Engineer: The target is the lipoyl-binding domain of glycine cleavage system H protein from Aromatoleum aromaticum: SLTIGVTDHAQEALGDVVFLELPEAGRQLAAGEACAVIESVKAASDIYAPVDGEVIASNQDAVDAPESVNADAYAAWLFKLK

The starting minibinder is: GLEVEVPLYNEDENSPPIDTWMEMDFEEDVDSMSAEEFEEFKEEQLESLKSSIKGLSDENADTILDKFYDAFQERLEYIKNQ

Analyst: Every structure and outcome here comes from computational prediction, with no lab measurement.

Engineer: The first candidate is E5D+L56F. Binder E5 packs against target T7 and Y74 and hydrogen-bonds to Y74, while binder L56 rests on target A31 and P50. Which way does predicted binding move?

Analyst: Downward, so the starting design remains the parent sequence, the one that receives the next edits. The shorter aspartate keeps the hydrogen bond but stops packing on Y74. Phenylalanine adds target G32 and Y48 to leucine's contacts. Either edit could be responsible.

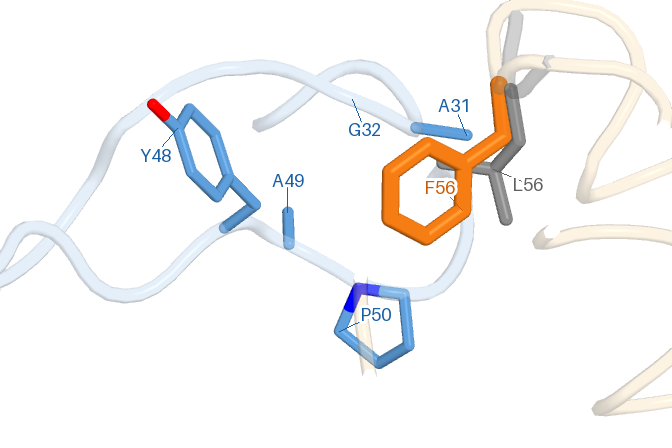
L56F beside target A31, G32, Y48 and P50, with the old side chain gray, the new one orange and target residues blue. Here and below, any dashes link polar atoms that lie close in one sampled model; some don't hold up in repeat predictions, and the text doesn't count them.

Engineer: Next is E11P+I18A. Binder E11 lies against target G32 and Y48, and I18 against target V6. Is binding gained or reduced?

Analyst: Reduced, in the prediction. Proline makes no steady contact, and alanine trades V6 packing for a backbone hydrogen bond to target S45. Lost packing may matter, as may binder E13 now sitting near target D46, another negative charge.

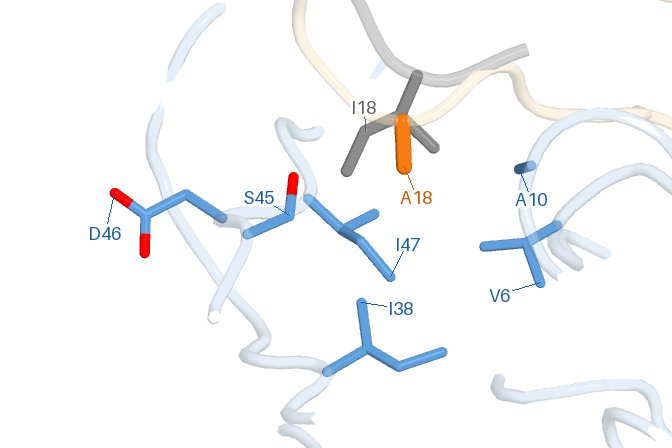
I18A near target V6, I38 and S45.

Engineer: Binder G55, in a loop, only grazes target A31. True or false: G55F would outperform the parent sequence.

Analyst: False, it is predicted to underperform badly. Phenylalanine also just grazes A31, so contacts don't explain the drop. The loop may need a backbone shape that glycine adopts more easily.

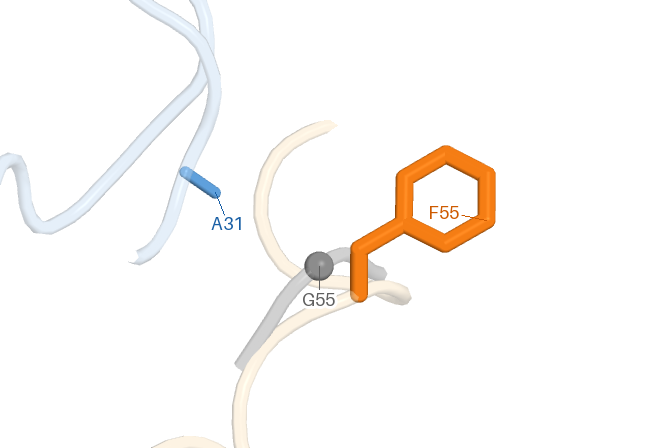
G55F beside target A31.

Engineer: Take E5R+E23Q. Binder E5 holds target T7 and Y74, and E23 pairs backbone to backbone with target T3. Will this candidate engage more strongly?

Analyst: No, less strongly, by the prediction. Glutamine preserves the pairing, but arginine keeps only T7, and binder D19 shifts a hydrogen bond from target H9 to T7. Losing Y74 is a plausible cost, though the edits aren't separated.

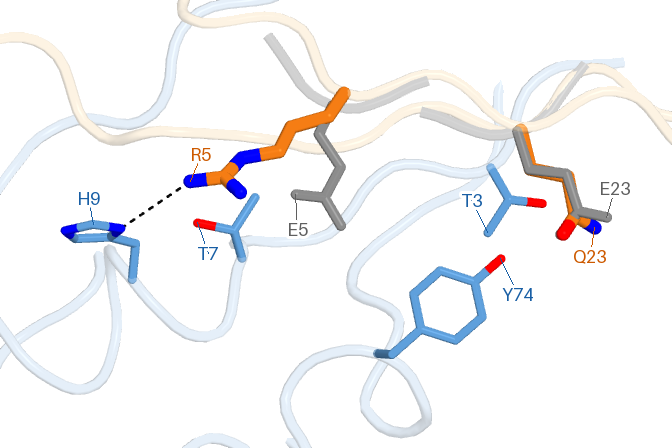
E5R and E23Q with target T3, T7, H9 and Y74.

Engineer: In I53L+F68I, both positions are helical. Binder I53 packs on target V51, and F68 brushes target L2. Is this a stronger binder than the parent sequence, or a weaker one?

Analyst: A much weaker one, as modelled. Leucine still meets V51, while isoleucine at 68 has no steady target contact. Such small differences suggest the cause may lie in the binder's own packing.

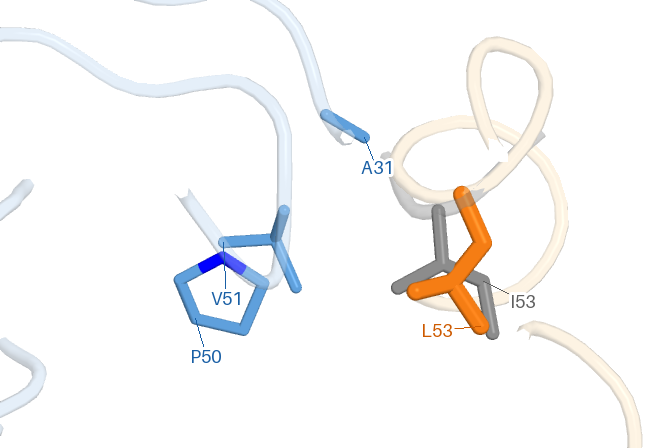
I53L near target A31, P50 and V51.

Engineer: What about E5N+N10Y? Binder E5 contacts target T7 and Y74, and loop residue N10 leans on target Y48. Does the binder get stickier?

Analyst: No, it is expected to be less sticky. Tyrosine covers target G32 as well as Y48, but asparagine hardly reaches T7 or Y74 and loses the hydrogen bond. It may be too short to replace glutamate.

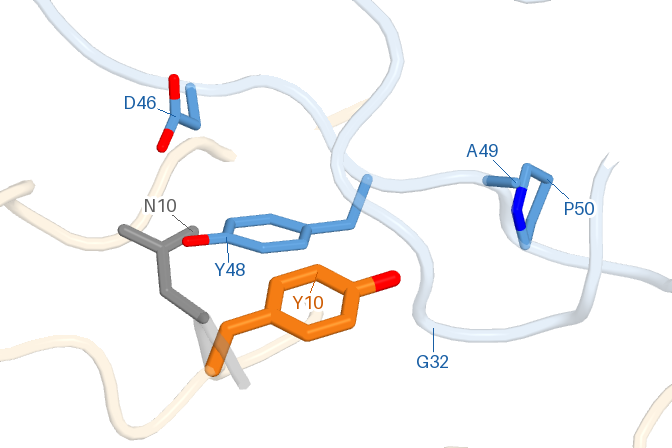
N10Y beside target G32 and Y48.

Engineer: L56W+F68V changes the binder leucine on target A31 and P50, and the phenylalanine skimming target L2. In which direction does binding go?

Analyst: Predicted binding deteriorates. Tryptophan spreads over target A31, G32, Y48 and P50 and hydrogen-bonds to the P50 backbone, while valine makes no lasting contact. A wider footprint doesn't ensure a better design, though F68V could be masking a benefit.

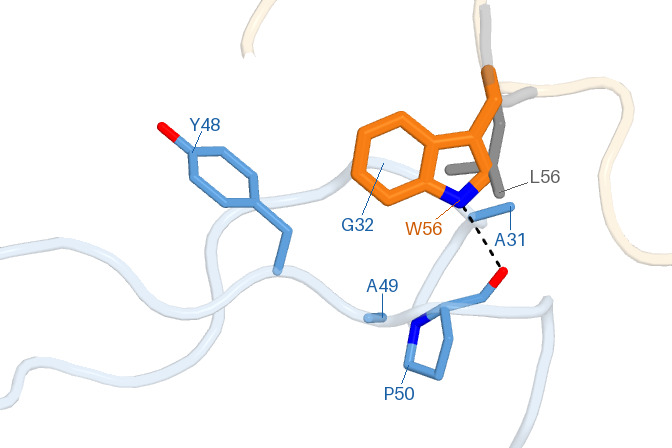
L56W against target A31, G32, Y48 and P50.

Engineer: Binder D25, in the second strand, makes a backbone hydrogen bond with target S1. Does D25S gain binding or reduce it?

Analyst: It reduces computed binding. The backbone bond survives. Elsewhere, binder E5 stops packing on target Y74 and N10 gains a hydrogen bond to target Y48, but nothing local explains the result.

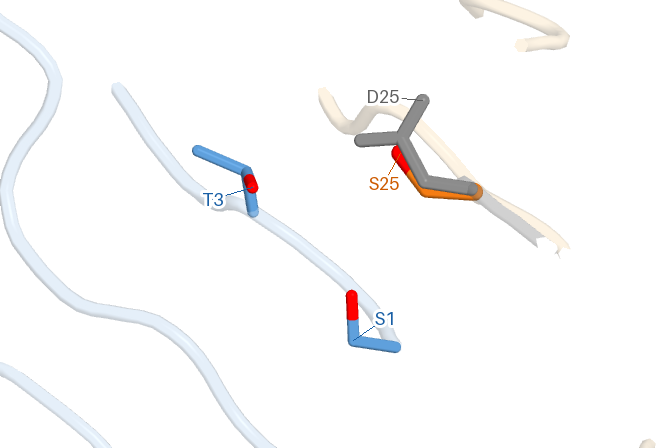
D25S near target S1 and T3.

Engineer: L56V alone shortens the binder side chain on target A31 and P50. True or false: it would beat the parent sequence.

Analyst: False, it is predicted to fall behind. Valine touches the same residues, though binder E5 loses its Y74 packing. Since candidates with larger rings here also fare worse, leucine's size and shape may suit this spot.

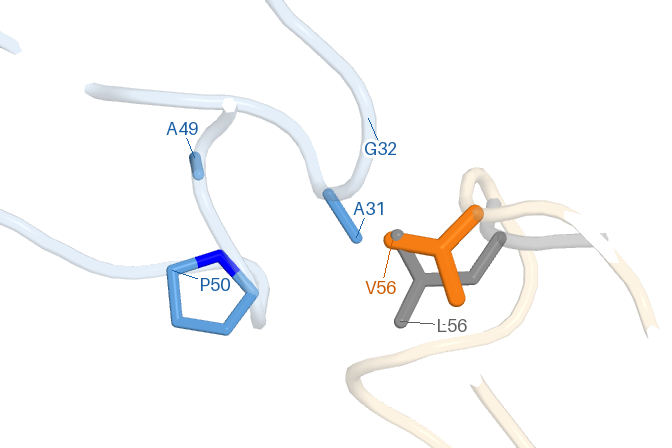
L56V beside target A31 and P50.

Engineer: Now D19Y+W21Y, in the second strand. Binder D19 pairs with and packs on target T7, and hydrogen-bonds to H9. Binder W21 covers target T3 through T7, Y74 and W77, with hydrogen bonds to the G5, V6 and A73 backbones. Will engagement be stronger?

Analyst: No, weaker in the model. Strand pairing persists, but Y19 loses target H9, and Y21 no longer packs on target T3, I4 or W77. The smaller ring probably fills this broad site less well, although both edits may contribute.

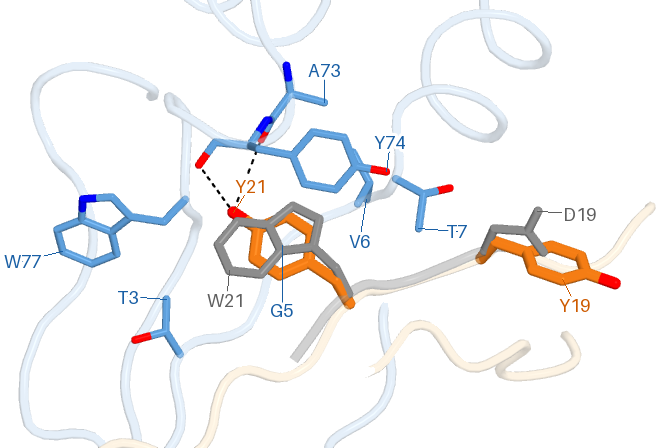
W21Y and D19Y with target G5, V6, T7, Y74 and W77.

Engineer: In P17A+I53T, binder P17 has no steady target contact, and I53 sits on target V51. Stronger or weaker?

Analyst: A stronger binder by prediction, and it becomes the parent sequence. Alanine stays off the target, threonine lightly touches target A31, P50 and V51, and binder I64 now packs on P50. The binder may settle differently, but neither edit can be credited alone.

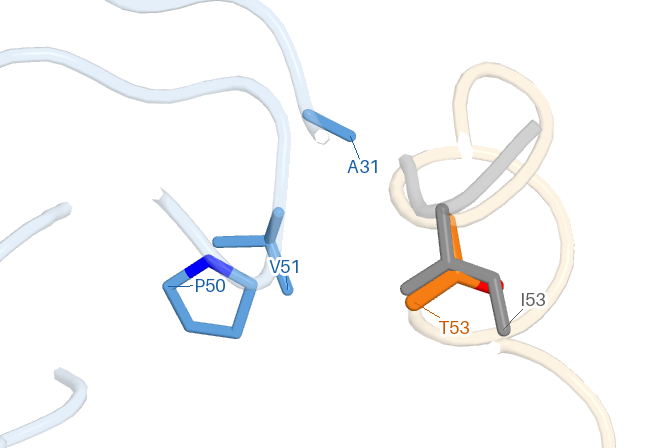
I53T near target A31, P50 and V51.

Engineer: Next, T20I+E23R. Binder T20 skims target G5, V6 and T7, and E23 pairs with the target T3 backbone. Is this one stickier?

Analyst: Yes, stickier as modelled, so both edits join the parent sequence. Isoleucine packs on target I4 and P50. Arginine keeps the pairing and adds packing on T3, despite nearing the positive target K80. Extra nonpolar contact along the strand is a likely reason.

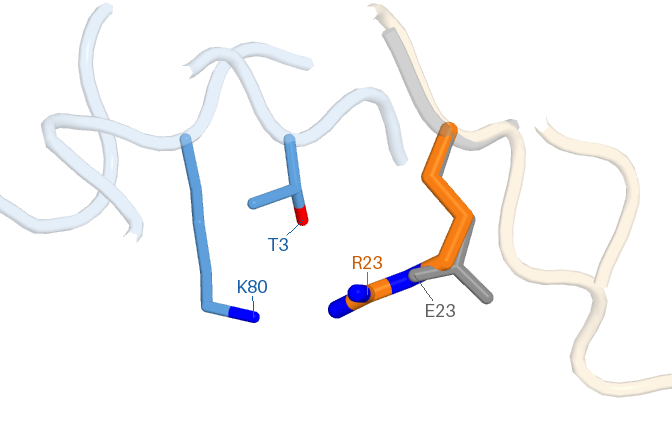
E23R beside target T3 and K80.

Engineer: L49P+F68L alters both binder helices. L49 has slight contact with target V51, and F68 started out brushing target L2. Up or down?

Analyst: Sharply down, in the prediction. Neither new residue contacts the target steadily, and binder S52 loses its backbone bond to target D52. Proline may disrupt the first helix, though every candidate replacing F68 has also fared worse.

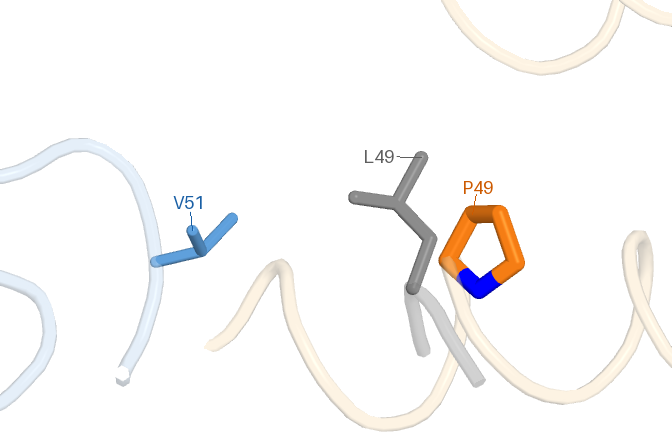
L49P near target V51.

Engineer: Consider N10L+M24I. Binder N10 now both packs on and hydrogen-bonds to target Y48, and M24 packs on target L2. Gained or reduced?

Analyst: Predicted binding is reduced. Leucine keeps the packing but can't make that hydrogen bond, isoleucine scarcely reaches target S1 and L2, and binder I20 leaves target I4. Any of these losses could contribute.

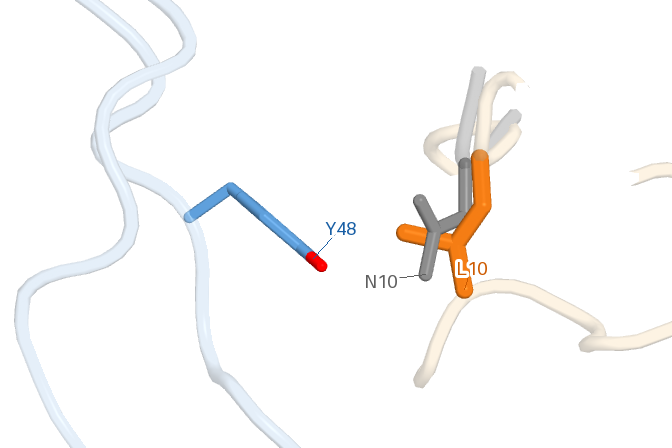
N10L beside target Y48.

Engineer: E5L alone replaces the binder glutamate that packs on target T7 and Y74 and hydrogen-bonds to Y74. True or false: it would outdo the parent sequence.

Analyst: False, it is expected to do far worse. Leucine packs on Y74 but loses T7 and the hydrogen bond. Alongside the earlier replacements, this suggests the site needs both glutamate's reach and its hydrogen-bond-accepting tip.

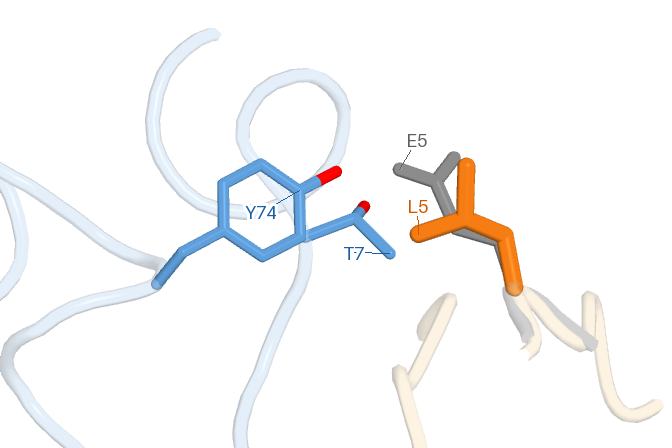
E5L with target T7 and Y74.

Engineer: In M22R+L56V, binder M22 lies on target L2, I4 and P50, and L56 on target A31. Will it engage more strongly?

Analyst: No, far less strongly by prediction. The model can't place the binder reliably, so the new contacts are unknown. A charge on that nonpolar patch is probably costly, but L56V was already unfavorable alone.

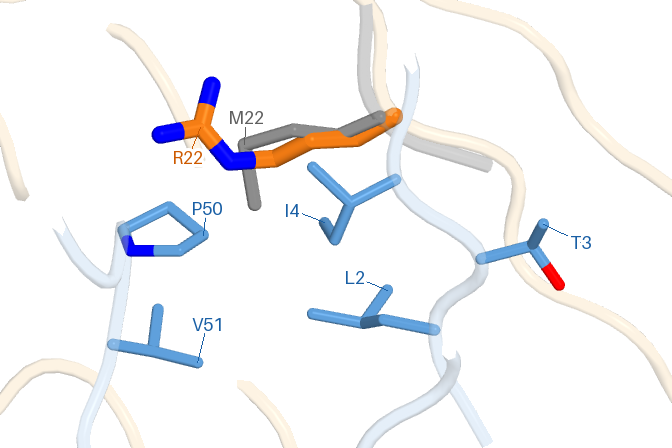
M22R with target L2, I4 and P50.

Engineer: E5G+M24V changes the binder's contacts with target T7 and Y74, and with target L2. Is it stronger or weaker?

Analyst: Much weaker, as computed. Glycine loses Y74 and only brushes T7, while valine just grazes target S1 and L2. Both seem to lack the reach of the residues they replace.

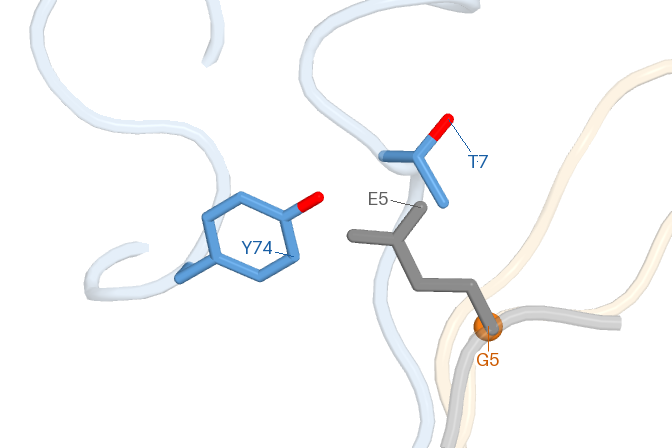
E5G near target T7 and Y74.

Engineer: Binder S15 is in a loop with no steady target contact. Does S15R make the binder stickier?

Analyst: Yes, it is predicted to be stickier, and it becomes the parent sequence. Arginine makes no steady contact either, but binder D19 gains hydrogen bonds to target T7. The effect may be indirect, through loop shape or by offsetting negative charge on these acidic proteins.

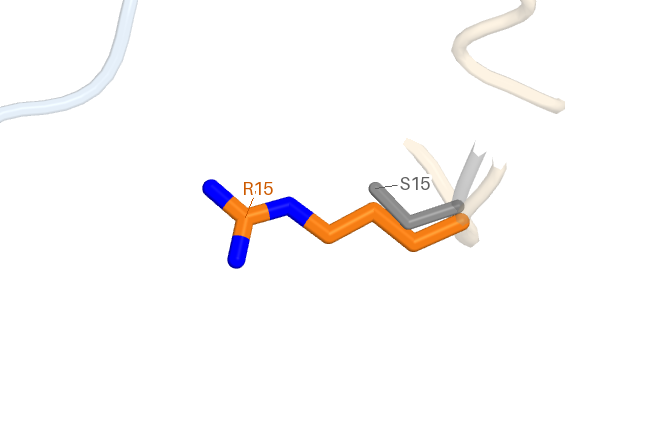
S15R, with no target residue close enough to draw.

Engineer: Take I18L+R23A. Binder I18 now packs on target V6, L14 and S45, while R23 pairs with and packs on target T3, near K80. Which way does binding move?

Analyst: Predicted binding stays about level, so the parent sequence stands. Leucine keeps V6 and L14 and swaps S45 for target A10. Alanine keeps the backbone pairing, shedding both the T3 packing and the like charge near K80. The changes may be neutral or may cancel.

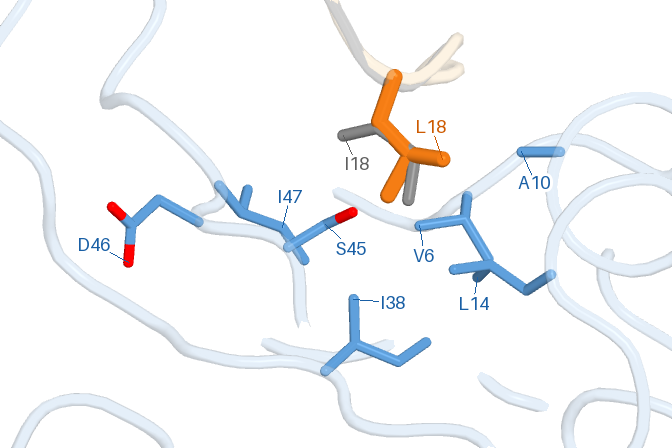
I18L among target V6, A10, L14 and S45.

Engineer: Which design comes out best overall?

Analyst: The one carrying S15R+P17A+T20I+E23R+I53T, which has a confidently modelled interface and is predicted to bind far better than the start: GLEVEVPLYNEDENRPAIDIWMRMDFEEDVDSMSAEEFEEFKEEQLESLKSSTKGLSDENADTILDKFYDAFQERLEYIKNQ

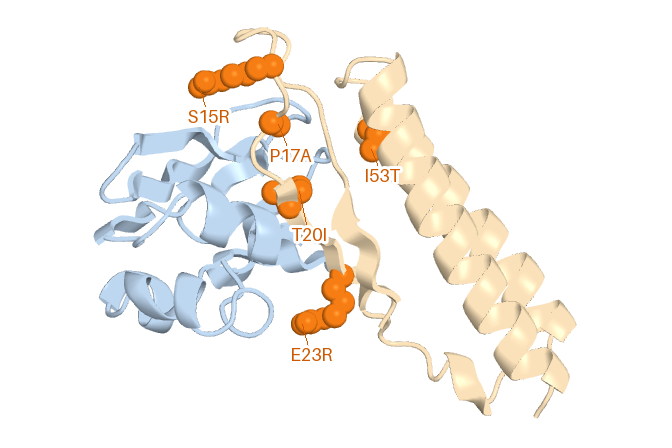
The final complex, with the target pale blue, the binder pale orange and side chains that differ from the start as orange spheres.

Engineer: What does this target want from a binder?

Analyst: The predictions favor a strand, binder positions 19 to 25, pairing with the target backbone at S1, T3, G5 and T7. They favor tryptophan at 21, reaching target Y74 and W77, and nonpolar side chains at 18 on target V6 and L14, at 20 on P50, at 22 on L2, I4 and P50, and at 24 on L2. Aspartate stays at 19 and 25, while 23 appears more tolerant.

Around that strand, they favor binder glutamate at 5 for target T7 and Y74, asparagine at 10 on Y48, leucine at 56 on A31, and the backbone bond from binder S52 to target D52. Arginine at binder 15 seems to help indirectly.

They disfavor replacing binder E5 or putting bulk at G55. Less certainly, because those edits come in pairs, they disfavor charge at 22, shorter branched residues at 24, proline at 49 and replacing F68.